Interviewer: How does a nanobody grip a surface where exposed leucines and prolines lie among charged side chains and bare backbone? That is the problem posed by this site on an FMN-binding negative transcriptional regulator from Mesorhizobium.

The target: MYTKPEFAPLSRDEVFGLIEAAAFATVVTAGPQGLVVSHLPFVLDRDRGPNGTLVSHLARANPHSALIAEGRETVAIFHGPHGYISPSWYPRNPVRDSAPTWNFAVVHCHGLPLPLDDRATARHLLQLVDVLEKDRDDRWRMRELGPGGMERRIPHIIGFDMPIGQIQDGAG

The starting nanobody: QVQLVESGGGLVQPRGSLRLSCAASGFDSSYKGMSWYRQAPGKEREMVSTILLDDGRTNYSDSVKGRFTISRDNAKNTVYLHMNSLKPEDTAVYYCNARSYSDSPWGQGTQVTVSS

Structure prediction before any mutation:
């Protein structure tokens, strides 16, 4: 990943904060027939492994699930805030000779994922809802699905985690 | 350069056992996983088992769960596949595969034949 030399790398806390604030990632896995891409929500477990562990789930019907079950090379890409900067916004440069640019922050988390069992998948789903709903006034809870609500969902999904092996970060 | 050499294949009777070995040379800390795959004649290569090297977590295909065990010996840079209760449908060439974030080299394979 390329970053401009004048931008400092993110601290570990800034990296983790970006992952948690984005919560949603583009996931790319190298398969035998090429790259497979999904877009998935994540929870970060900061305390598991030296670089933390990402936890997510996807539909069992998604062909990506088989590659995750194999433990294939995977990257989760988290985007932070970004924005276009027009050269016209520089009032102290009247010749307007600066090229347009984009401010951005991005984190790539590389690892090998493995599936979770049903109990761990259920725990992940509860944690994901808690994280996503925590700042809302009238929070939705998983128990609002009624008795057996979680159990009806589990057969259709596969949970997985990915200990983060390598982090690449950049800010523009 | 990582090189992977499988051994331990052979002819075995049904319900028998074998232990496959995958010896790795040139292995460094960038490799985070080891897998066994197999390919029967006329079929696509399929995953059998994977082990993550940092924490030792494993996964198995449904067809081998409860019969096969993947393990590792860090001192020898060797991964094993302990195969029990073998069936004729386990007949295949078994391949070792190492994984890093940029490279996934394969071994040359070892033949396992389960005859009735």
């Amino acid at each position: 990943m390329y970053t401009k030399p004048e931008f400092a790398p993110l601290s570990r806390d800034e990296v983790f904060g970006l992952i948690e604030a984005a919560a949603f990632a583009t996931v790319v896995t190298a398969g035998p027939q090429g790259l497979v891409v999904s877009h998935l929500p994540f929870v970060l477990d900061r305390d598991r492994g030296p670089n933390g562990t990402l936890v997510s789930h996807l539909a069992r019907a998604n062909p990506h699930s088989a590659l995750i079950a194999e433990g294939r090379e995977t990257v989760a890409i988290f985007h932070g805030p970004h924005g276009y900067i027009s050269p016209s916004w520089y009032p102290r440069n009247p010749v307007r000779d600066s090229a347009p640019t984009w401010n951005f922050a991005v984190v790539h988390c590389h690892g090998l994922p493995l599936p979770l069992d049903d109990r761990a998948t259920a725990r992940h789903l509860l944690q994901l809802v808690d994280v996503l709903e925590k700042d809302r006034d009238d929070r939705w809870r998983m128990r609002e699905l009624g008795p057996g609500g979680m159990e009806r969902r589990i057969p259709h999904i596969i949970g997985f985690d990915m200990p983060i092996g390598q982090i690449q970060d950049g800010a523009g | 350069q990582v090189q992977l050499v499988e051994s331990g294949g052979g002819l075995v009777q049904p319900r028998g056992s074998l232990r496959l070995s995958c010896a790795a040379s040139g292995f460094d800390s960038s490799y985070k996983g080891m897998s066994w795959y197999r390919q029967a004649p006329g079929k696509e290569r399929e995953m059998v088992s994977t082990i993550l090297l940092d924490d030792g977590r494993t996964n198995y295909s449904d067809s081998v769960k409860g019969r096969f065990t993947i393990s590792r010996d860090n001192a020898k840079n060797t991964v094993y596949l302990h195969m029990n209760s073998l069936k004729p449908e386990d007949t295949a060439v078994y391949y070792c595969n190492a994984r890093s974030y940029s490279d996934s080299p394969w071994g040359q394979g070892t033949q396992v034949t389960v005859s009735s």

Designer: It has to cover the greasy patches while giving nearby polar groups a partner. Every structure and outcome here is a computer prediction, with no lab measurement behind it. Numbering is sequential along each chain, and all swaps are in the binder's recognition loops, the CDRs.

Interviewer: Take lysine 32 to tyrosine, leucine 52 to methionine, arginine 99 to isoleucine and aspartate 103 to lysine. Lys32 and Leu52 rest on target Leu112, Leu52 also on Leu114. Arg99 hydrogen-bonds to the target backbone at Glu70 and Gly71, and Asp103 grazes target Glu73. What happens to the interaction?

Designer: It is predicted to loosen greatly, leaving no reliable pose. Isoleucine's side chain cannot make those hydrogen bonds, which may contribute.

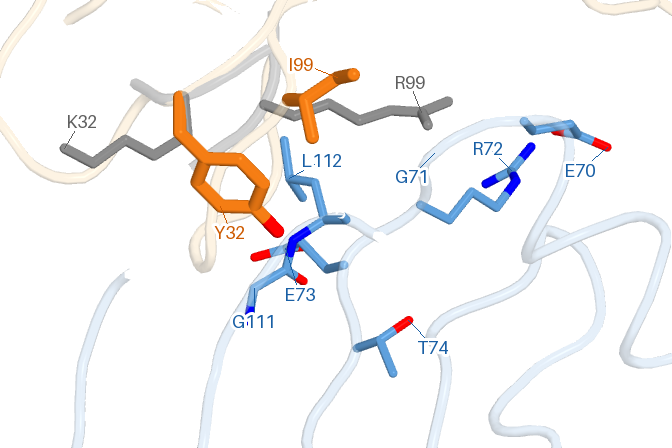
Arginine 99 to isoleucine and lysine 32 to tyrosine on the earlier pose near target Glu70 and Leu112, with old side chains gray, new ones orange and target residues blue. Dashes in these pictures mark polar contacts in a single prediction; the text goes by what most predictions agree on, which may be fewer bonds.

Interviewer: Now arginine 57 to leucine, arginine 99 to lysine, tyrosine 101 to glutamine and serine 102 to glutamate. Arg57, in CDR2, salt-bridges target Asp161 and lies against Leu114. Tyr101, in CDR3, covers target His110, Gly111, Gly165 and Gln166, while Ser102 has no steady partner. Hurt or help?

Designer: They hurt badly in the prediction, and no credible complex forms. Disturbing both loops together may be the cause.

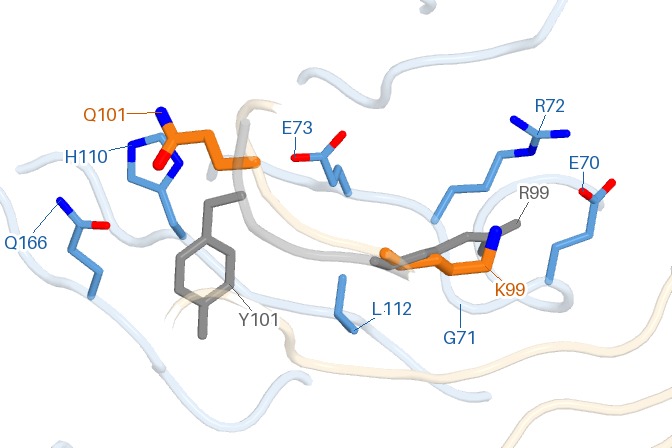
Arginine 99 to lysine and tyrosine 101 to glutamine on the earlier pose, near target Glu70 and His110.

Interviewer: Does arginine 57 to glutamate, with tyrosine 101 to arginine, strengthen the hold? These again replace the salt bridge and the ring over the target's strands.

Designer: No, predicted binding is far weaker, with the placement uncertain. Glutamate would face target Asp161, so repulsion is plausible.

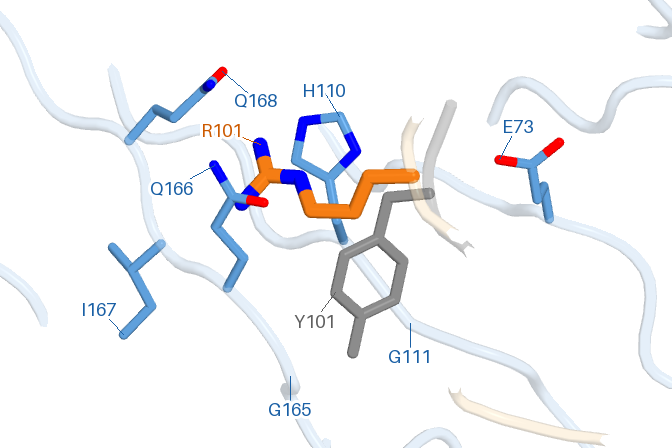
Tyrosine 101 to arginine on the earlier pose, near target His110 and Gln166.

Interviewer: Is binding impaired by arginine 57 to lysine plus serine 104 to lysine? Besides its salt bridge, Arg57 hydrogen-bonds to target Pro115's backbone. Ser104 hydrogen-bonds to target Glu73.

Designer: Yes, severely, in the model, and no pose is trustworthy. Lysine keeps arginine's charge but not its flat, multi-donor tip. That may matter, though the swap at 104 could equally be responsible.

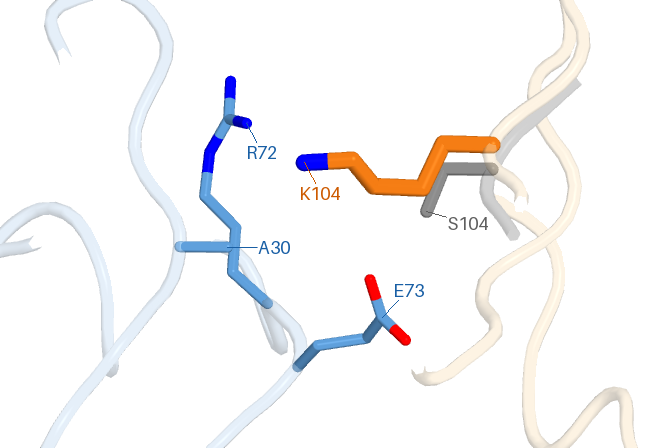
Serine 104 to lysine on the earlier pose, near target Arg72 and Glu73.

Interviewer: I need at least a match for the working design. Consider lysine 32 to methionine, threonine 50 to arginine, arginine 57 to leucine and tyrosine 101 to threonine. Thr50 hydrogen-bonds to target Glu70's backbone, and the others touch target Leu112, Asp161 and His110 respectively. Does that qualify?

Designer: No, it is predicted to fall far short, without a dependable pose. Changing contacts in all three loops obscures the cause.

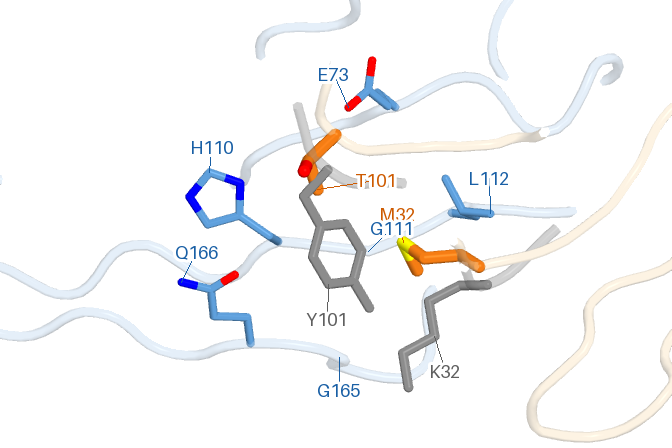
Tyrosine 101 to threonine and lysine 32 to methionine on the earlier pose, near target His110 and Leu112.

Interviewer: What do arginine 99 to glutamine and tyrosine 101 to arginine do? They replace CDR3's contacts with the target's Glu70 backbone and its strands.

Designer: The modelled interaction loosens sharply and the docking becomes uncertain. A charged group may be a poor cover for the largely neutral patch beneath position 101.

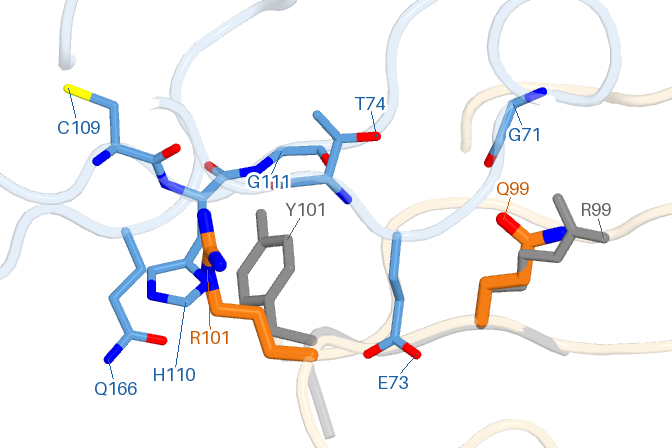
Tyrosine 101 to arginine and arginine 99 to glutamine on the earlier pose, near target Gly71 and His110.

Interviewer: Do glycine 33 to leucine and tyrosine 101 to leucine hurt or help? Gly33, in CDR1, only brushes target Leu112, and Tyr101 lies across the strands.

Designer: They plainly help predicted binding, and this becomes the working design. Leu33 settles against target Gly71 and Leu112. Leu101 keeps target His110, Gly111 and Gly165, and trades Gln166 for Leu112. Thr50 and Arg99 each lose a hydrogen bond to the target backbone, so I infer that enclosing Leu112 with nonpolar side chains outweighs those losses. Neither leucine can take the credit alone.

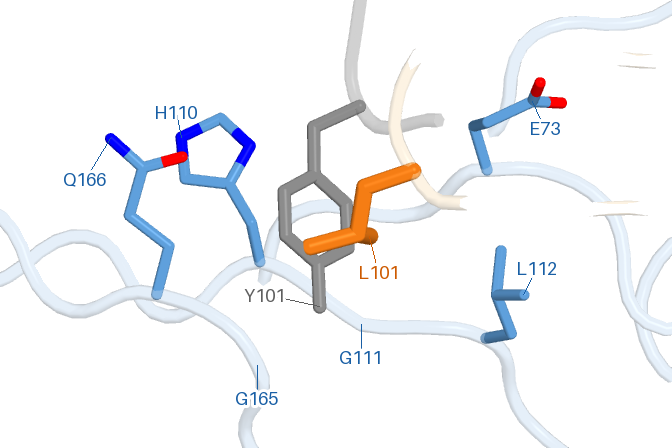
Tyrosine 101 to leucine, beside target His110, Gly111, Leu112 and Gly165.

Interviewer: Do serine 35 to arginine and asparagine 59 to glycine strengthen the hold? Ser35 has no regular contact. Asn59 hydrogen-bonds to target Ala69's backbone and leans on Pro115.

Designer: No, computed binding is much weaker, with no convincing pose. Glycine removes the side chain making those contacts, and arginine may crowd position 35.

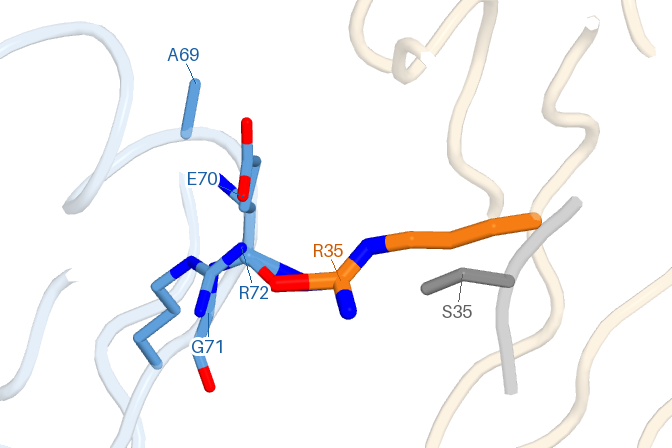
Serine 35 to arginine, near target Ala69, Glu70 and Gly71.

Interviewer: Is binding impaired by leucine 33 to valine, serine 100 to arginine, leucine 101 to arginine and aspartate 103 to threonine? Both leucines press on target Leu112, while Ser100 and Asp103 skim target Glu73.

Designer: Yes, the prediction is plainly worse. The pose shifts, Val33 makes only glancing contacts, and Arg101 leaves the strands and just reaches target Glu73. Leu52 and Arg57 pick up contacts with target Leu112, apparently too little to replace the leucines' packing.

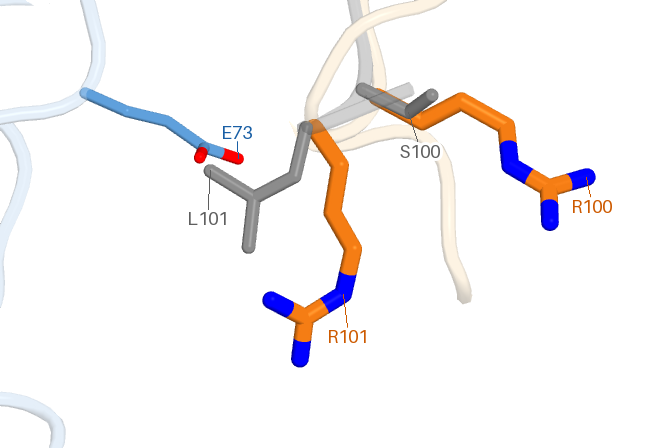
Leucine 101 to arginine and serine 100 to arginine near target Glu73, with the old binder laid onto the new pose.

Interviewer: Does leucine 33 to arginine, with arginine 57 to asparagine, at least equal the working design? Leu33 covers target Gly71 and Leu112, and Arg57 pairs with target Asp161.

Designer: No, it is expected to fall well short, and no pose is reliable. Giving up a nonpolar contact and a salt bridge together probably costs too much.

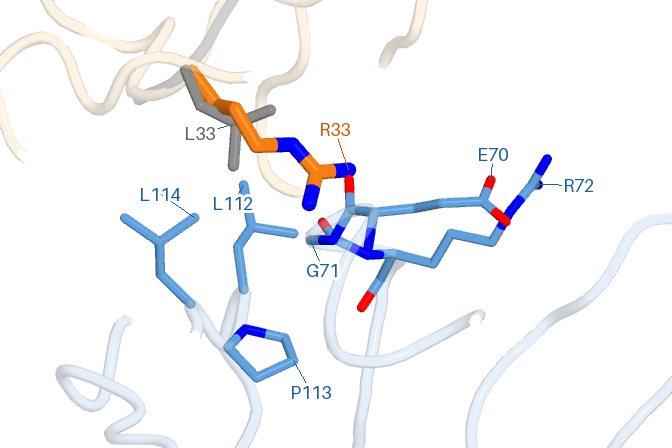
Leucine 33 to arginine on the earlier pose, near target Gly71 and Leu112.

Interviewer: Next are leucine 52 to arginine, aspartate 54 to glutamate, arginine 99 to lysine and serine 102 to glycine. Leu52 rests on target Leu114. Arg99 bonds to target Glu70's backbone and Glu73, close to the positive Arg72. Asp54 and Ser102 lack steady partners. What happens to the interaction?

Designer: It is predicted to tighten plainly, and all four swaps enter the working design. Arg52 forms a second salt bridge to target Asp161 and lies on Pro163, despite the target's nearby Arg48. Lys99 keeps the Glu70 bond without sitting close to Arg72, and Gly102's backbone hydrogen-bonds to Glu73. Glu54 has no lasting contact. Better charge pairing and a more flexible CDR3 are plausible reasons, but neither is isolated.

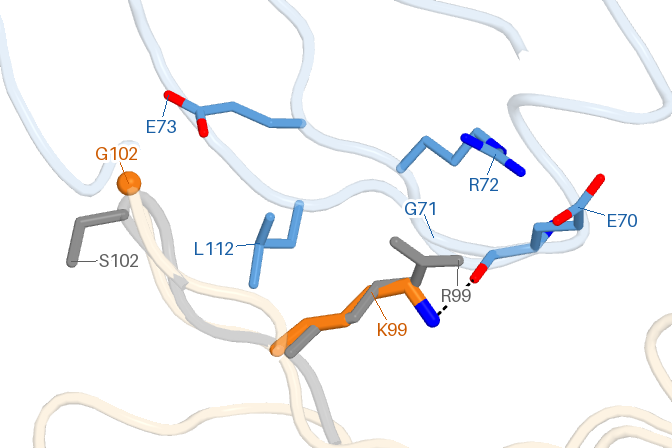
Arginine 99 to lysine and serine 102 to glycine, beside target Glu70, Arg72 and Glu73.

Interviewer: Do lysine 32 to isoleucine, leucine 33 to asparagine, arginine 57 to tryptophan and serine 100 to leucine hurt or help? Lys32 and Leu33 meet target Leu112, Ser100 grazes it, and Arg57 bridges to target Asp161.

Designer: Neither. Predicted binding is about level, so the working design stays. Trp57 spreads over target Leu114, Leu116 and Asp117 and hydrogen-bonds to Pro115's backbone. Asn33 bonds to target Gly71's backbone, and the binder's Tyr31 moves onto Leu112. These gains seem to offset the lost salt bridge, perhaps helped by Arg52 remaining.

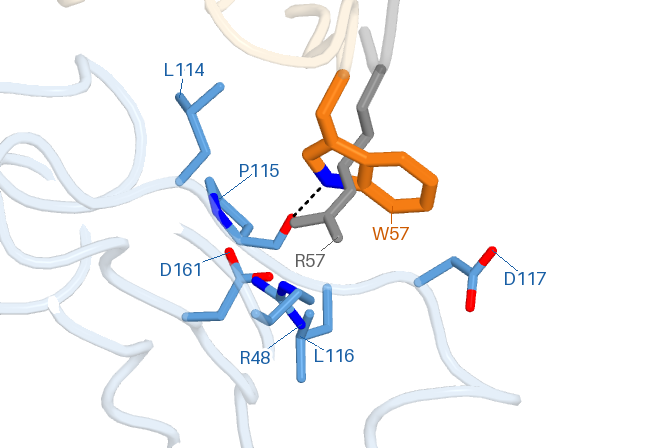
Arginine 57 to tryptophan, beside target Leu114, Pro115, Leu116 and Asp161.

Interviewer: Do leucine 33 to proline, serine 35 to isoleucine, arginine 52 to glycine and arginine 57 to leucine strengthen the hold? Leu33 sits on target Leu112, Ser35 brushes target Glu70, and both arginines engage target Asp161.

Designer: No, modelled binding drops steeply, with no credible pose. Asp161 loses both partners, and proline may distort CDR1.

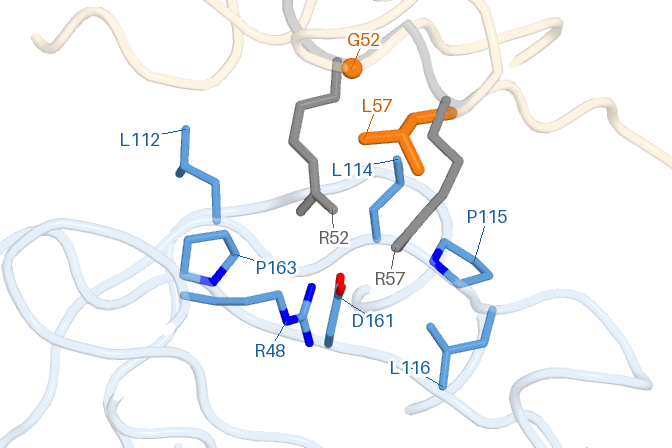
Arginine 57 to leucine and arginine 52 to glycine on the earlier pose, near target Leu114 and Asp161.

Interviewer: Is binding impaired by arginine 57 to threonine and glycine 102 to asparagine? The old residues hold target Asp161 and Glu73 respectively.

Designer: Yes, it is predicted to be plainly weaker. Thr57 touches only target Leu116, Asn102 has no steady partner, and Leu33 slides from target Leu112 to Leu114. Losing a polar link at each end may let the binder slip.

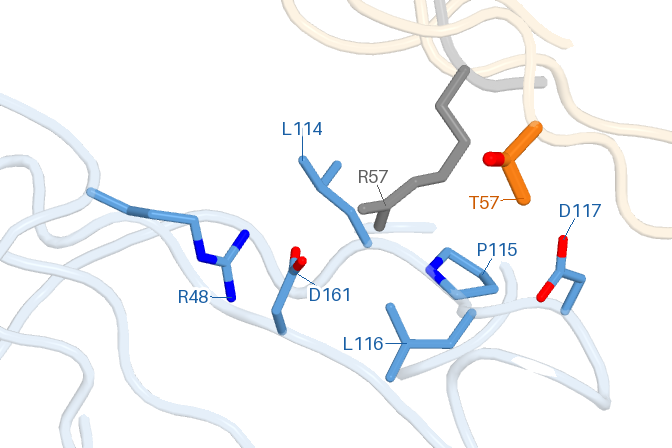
Arginine 57 to threonine, near target Leu114, Leu116 and Asp161.

Interviewer: Consider leucine 33 to tryptophan, threonine 50 to glutamine, serine 100 to arginine and leucine 101 to isoleucine. The leucines flank target Leu112, Ser100 skims it, and Thr50 now lies on target Leu114. Does this variant reach the working design's level?

Designer: No, it falls far below in the prediction. Trp33 gains target Leu114 but loses Gly71, Ile101 misses Leu112, and Lys99 loses its bond to Glu70. Gln50 does bond to target Ala69's backbone, but I suspect the altered shapes spoil the fit.

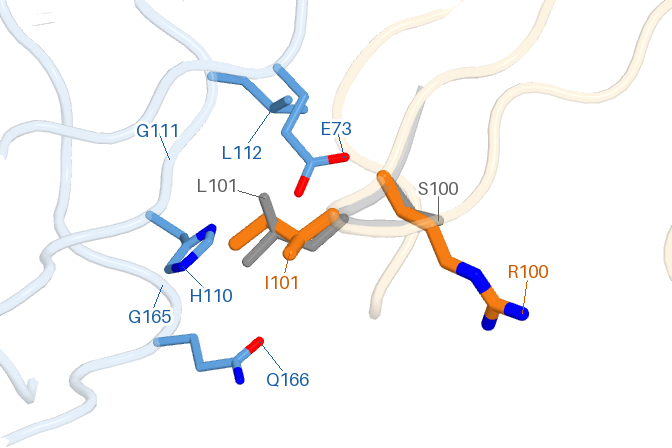
Leucine 101 to isoleucine and serine 100 to arginine, near target Glu73, His110 and Leu112.

Interviewer: What do lysine 32 to valine, arginine 52 to leucine, arginine 57 to alanine and lysine 99 to glycine do? The lysines contact target Leu112 and Glu70 respectively, and the arginines share Asp161.

Designer: The computed interaction loosens drastically, and no pose is dependable. Stripping four positive side chains from a site with several acids is a likely reason.

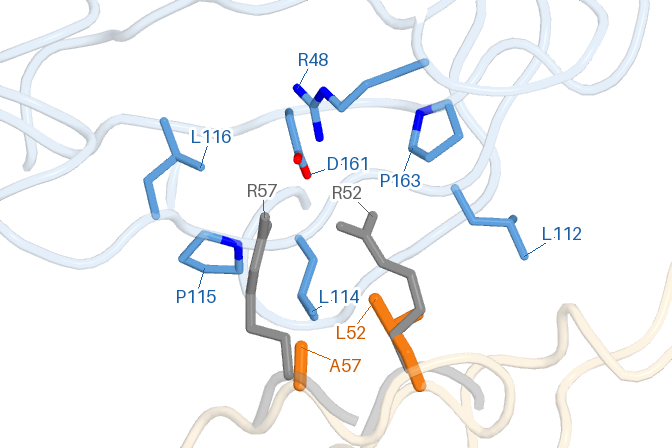
Arginine 52 to leucine and arginine 57 to alanine on the earlier pose, near target Asp161 and Pro163.

Interviewer: Do leucine 33 to asparagine, arginine 57 to glycine, leucine 101 to valine and glycine 102 to alanine hurt or help? They replace contacts with target Gly71, Asp161, the strands and Glu73 respectively.

Designer: They hurt heavily, as modelled. Asn33 still touches target Leu112, but Gly57 and Val101 hardly reach the target, and Ala102 loses the Glu73 bond. The binder's Asp55 also ends up near target Asp161, like charge against like. Asn33 appeared in a level variant, so I suspect the other swaps more.

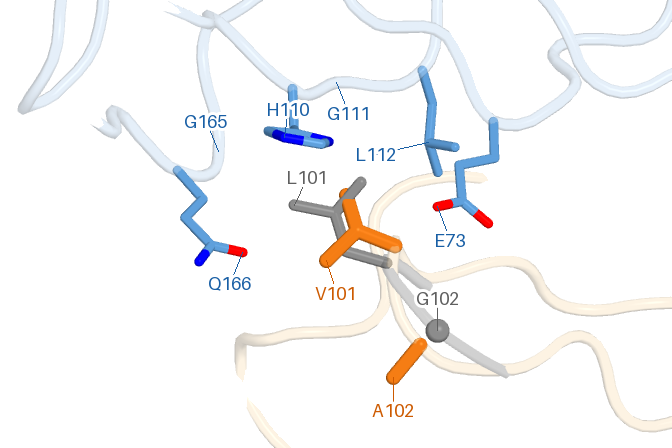
Leucine 101 to valine and glycine 102 to alanine, near target Glu73, His110 and Leu112.

Interviewer: Do serine 35 to arginine, arginine 52 to histidine, asparagine 59 to serine and leucine 101 to isoleucine strengthen the hold? In that order, the old residues graze target Glu70, pair with Asp161, bond to Ala69 and cover the strands.

Designer: No, predicted binding is far weaker, with no trustworthy pose. Histidine is shorter than arginine and mostly neutral, so it probably cannot keep the salt bridge, though the other swaps may contribute.

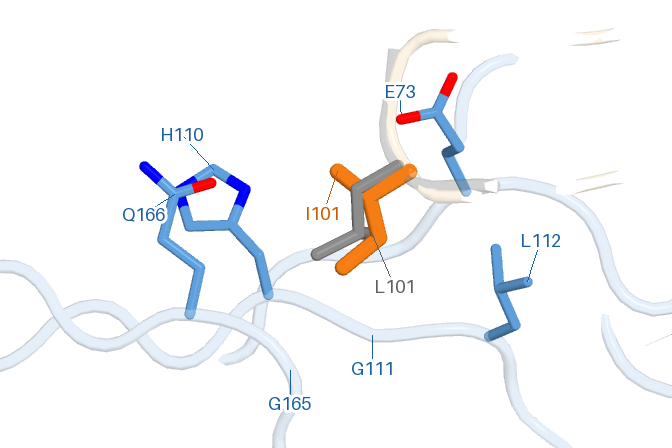
Leucine 101 to isoleucine, near target His110, Gly111 and Leu112.

Interviewer: Which design comes out best overall?

Designer: The working design, carrying Leu33, Arg52, Glu54, Lys99, Leu101 and Gly102. It has a confidently modelled interface and is predicted to bind far better than the start.

Its sequence: QVQLVESGGGLVQPRGSLRLSCAASGFDSSYKLMSWYRQAPGKEREMVSTIRLEDGRTNYSDSVKGRFTISRDNAKNTVYLHMNSLKPEDTAVYYCNAKSLGDSPWGQGTQVTVSS

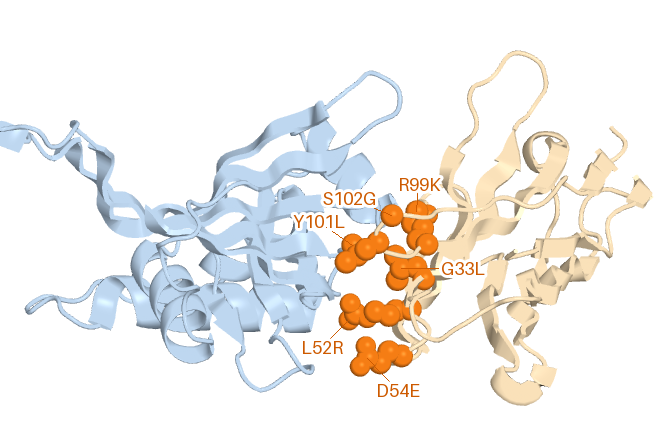
The whole final complex, with the target pale blue, the binder pale orange and the changed side chains as orange spheres.

Interviewer: So what does this target want from a binder?

Designer: The predictions favor leucines at binder positions 33 and 101, enclosing target Leu112 and covering the neighboring glycines. They favor arginines at 52 and 57 facing target Asp161, although tryptophan at 57 can fit in a design that keeps Arg52.

Around that core, they favor hydrogen-bond donors: Lys99 to target Glu70's backbone, Asn59 to Ala69's backbone, Gly102's backbone to Glu73, and the untested framework Tyr37 to Glu70.

They disfavor designs that leave Asp161 unpaired, shorten position 57, enlarge position 35, or put charged, polar or beta-branched side chains at 101. Every variant combines swaps, so these preferences for single positions remain inferences.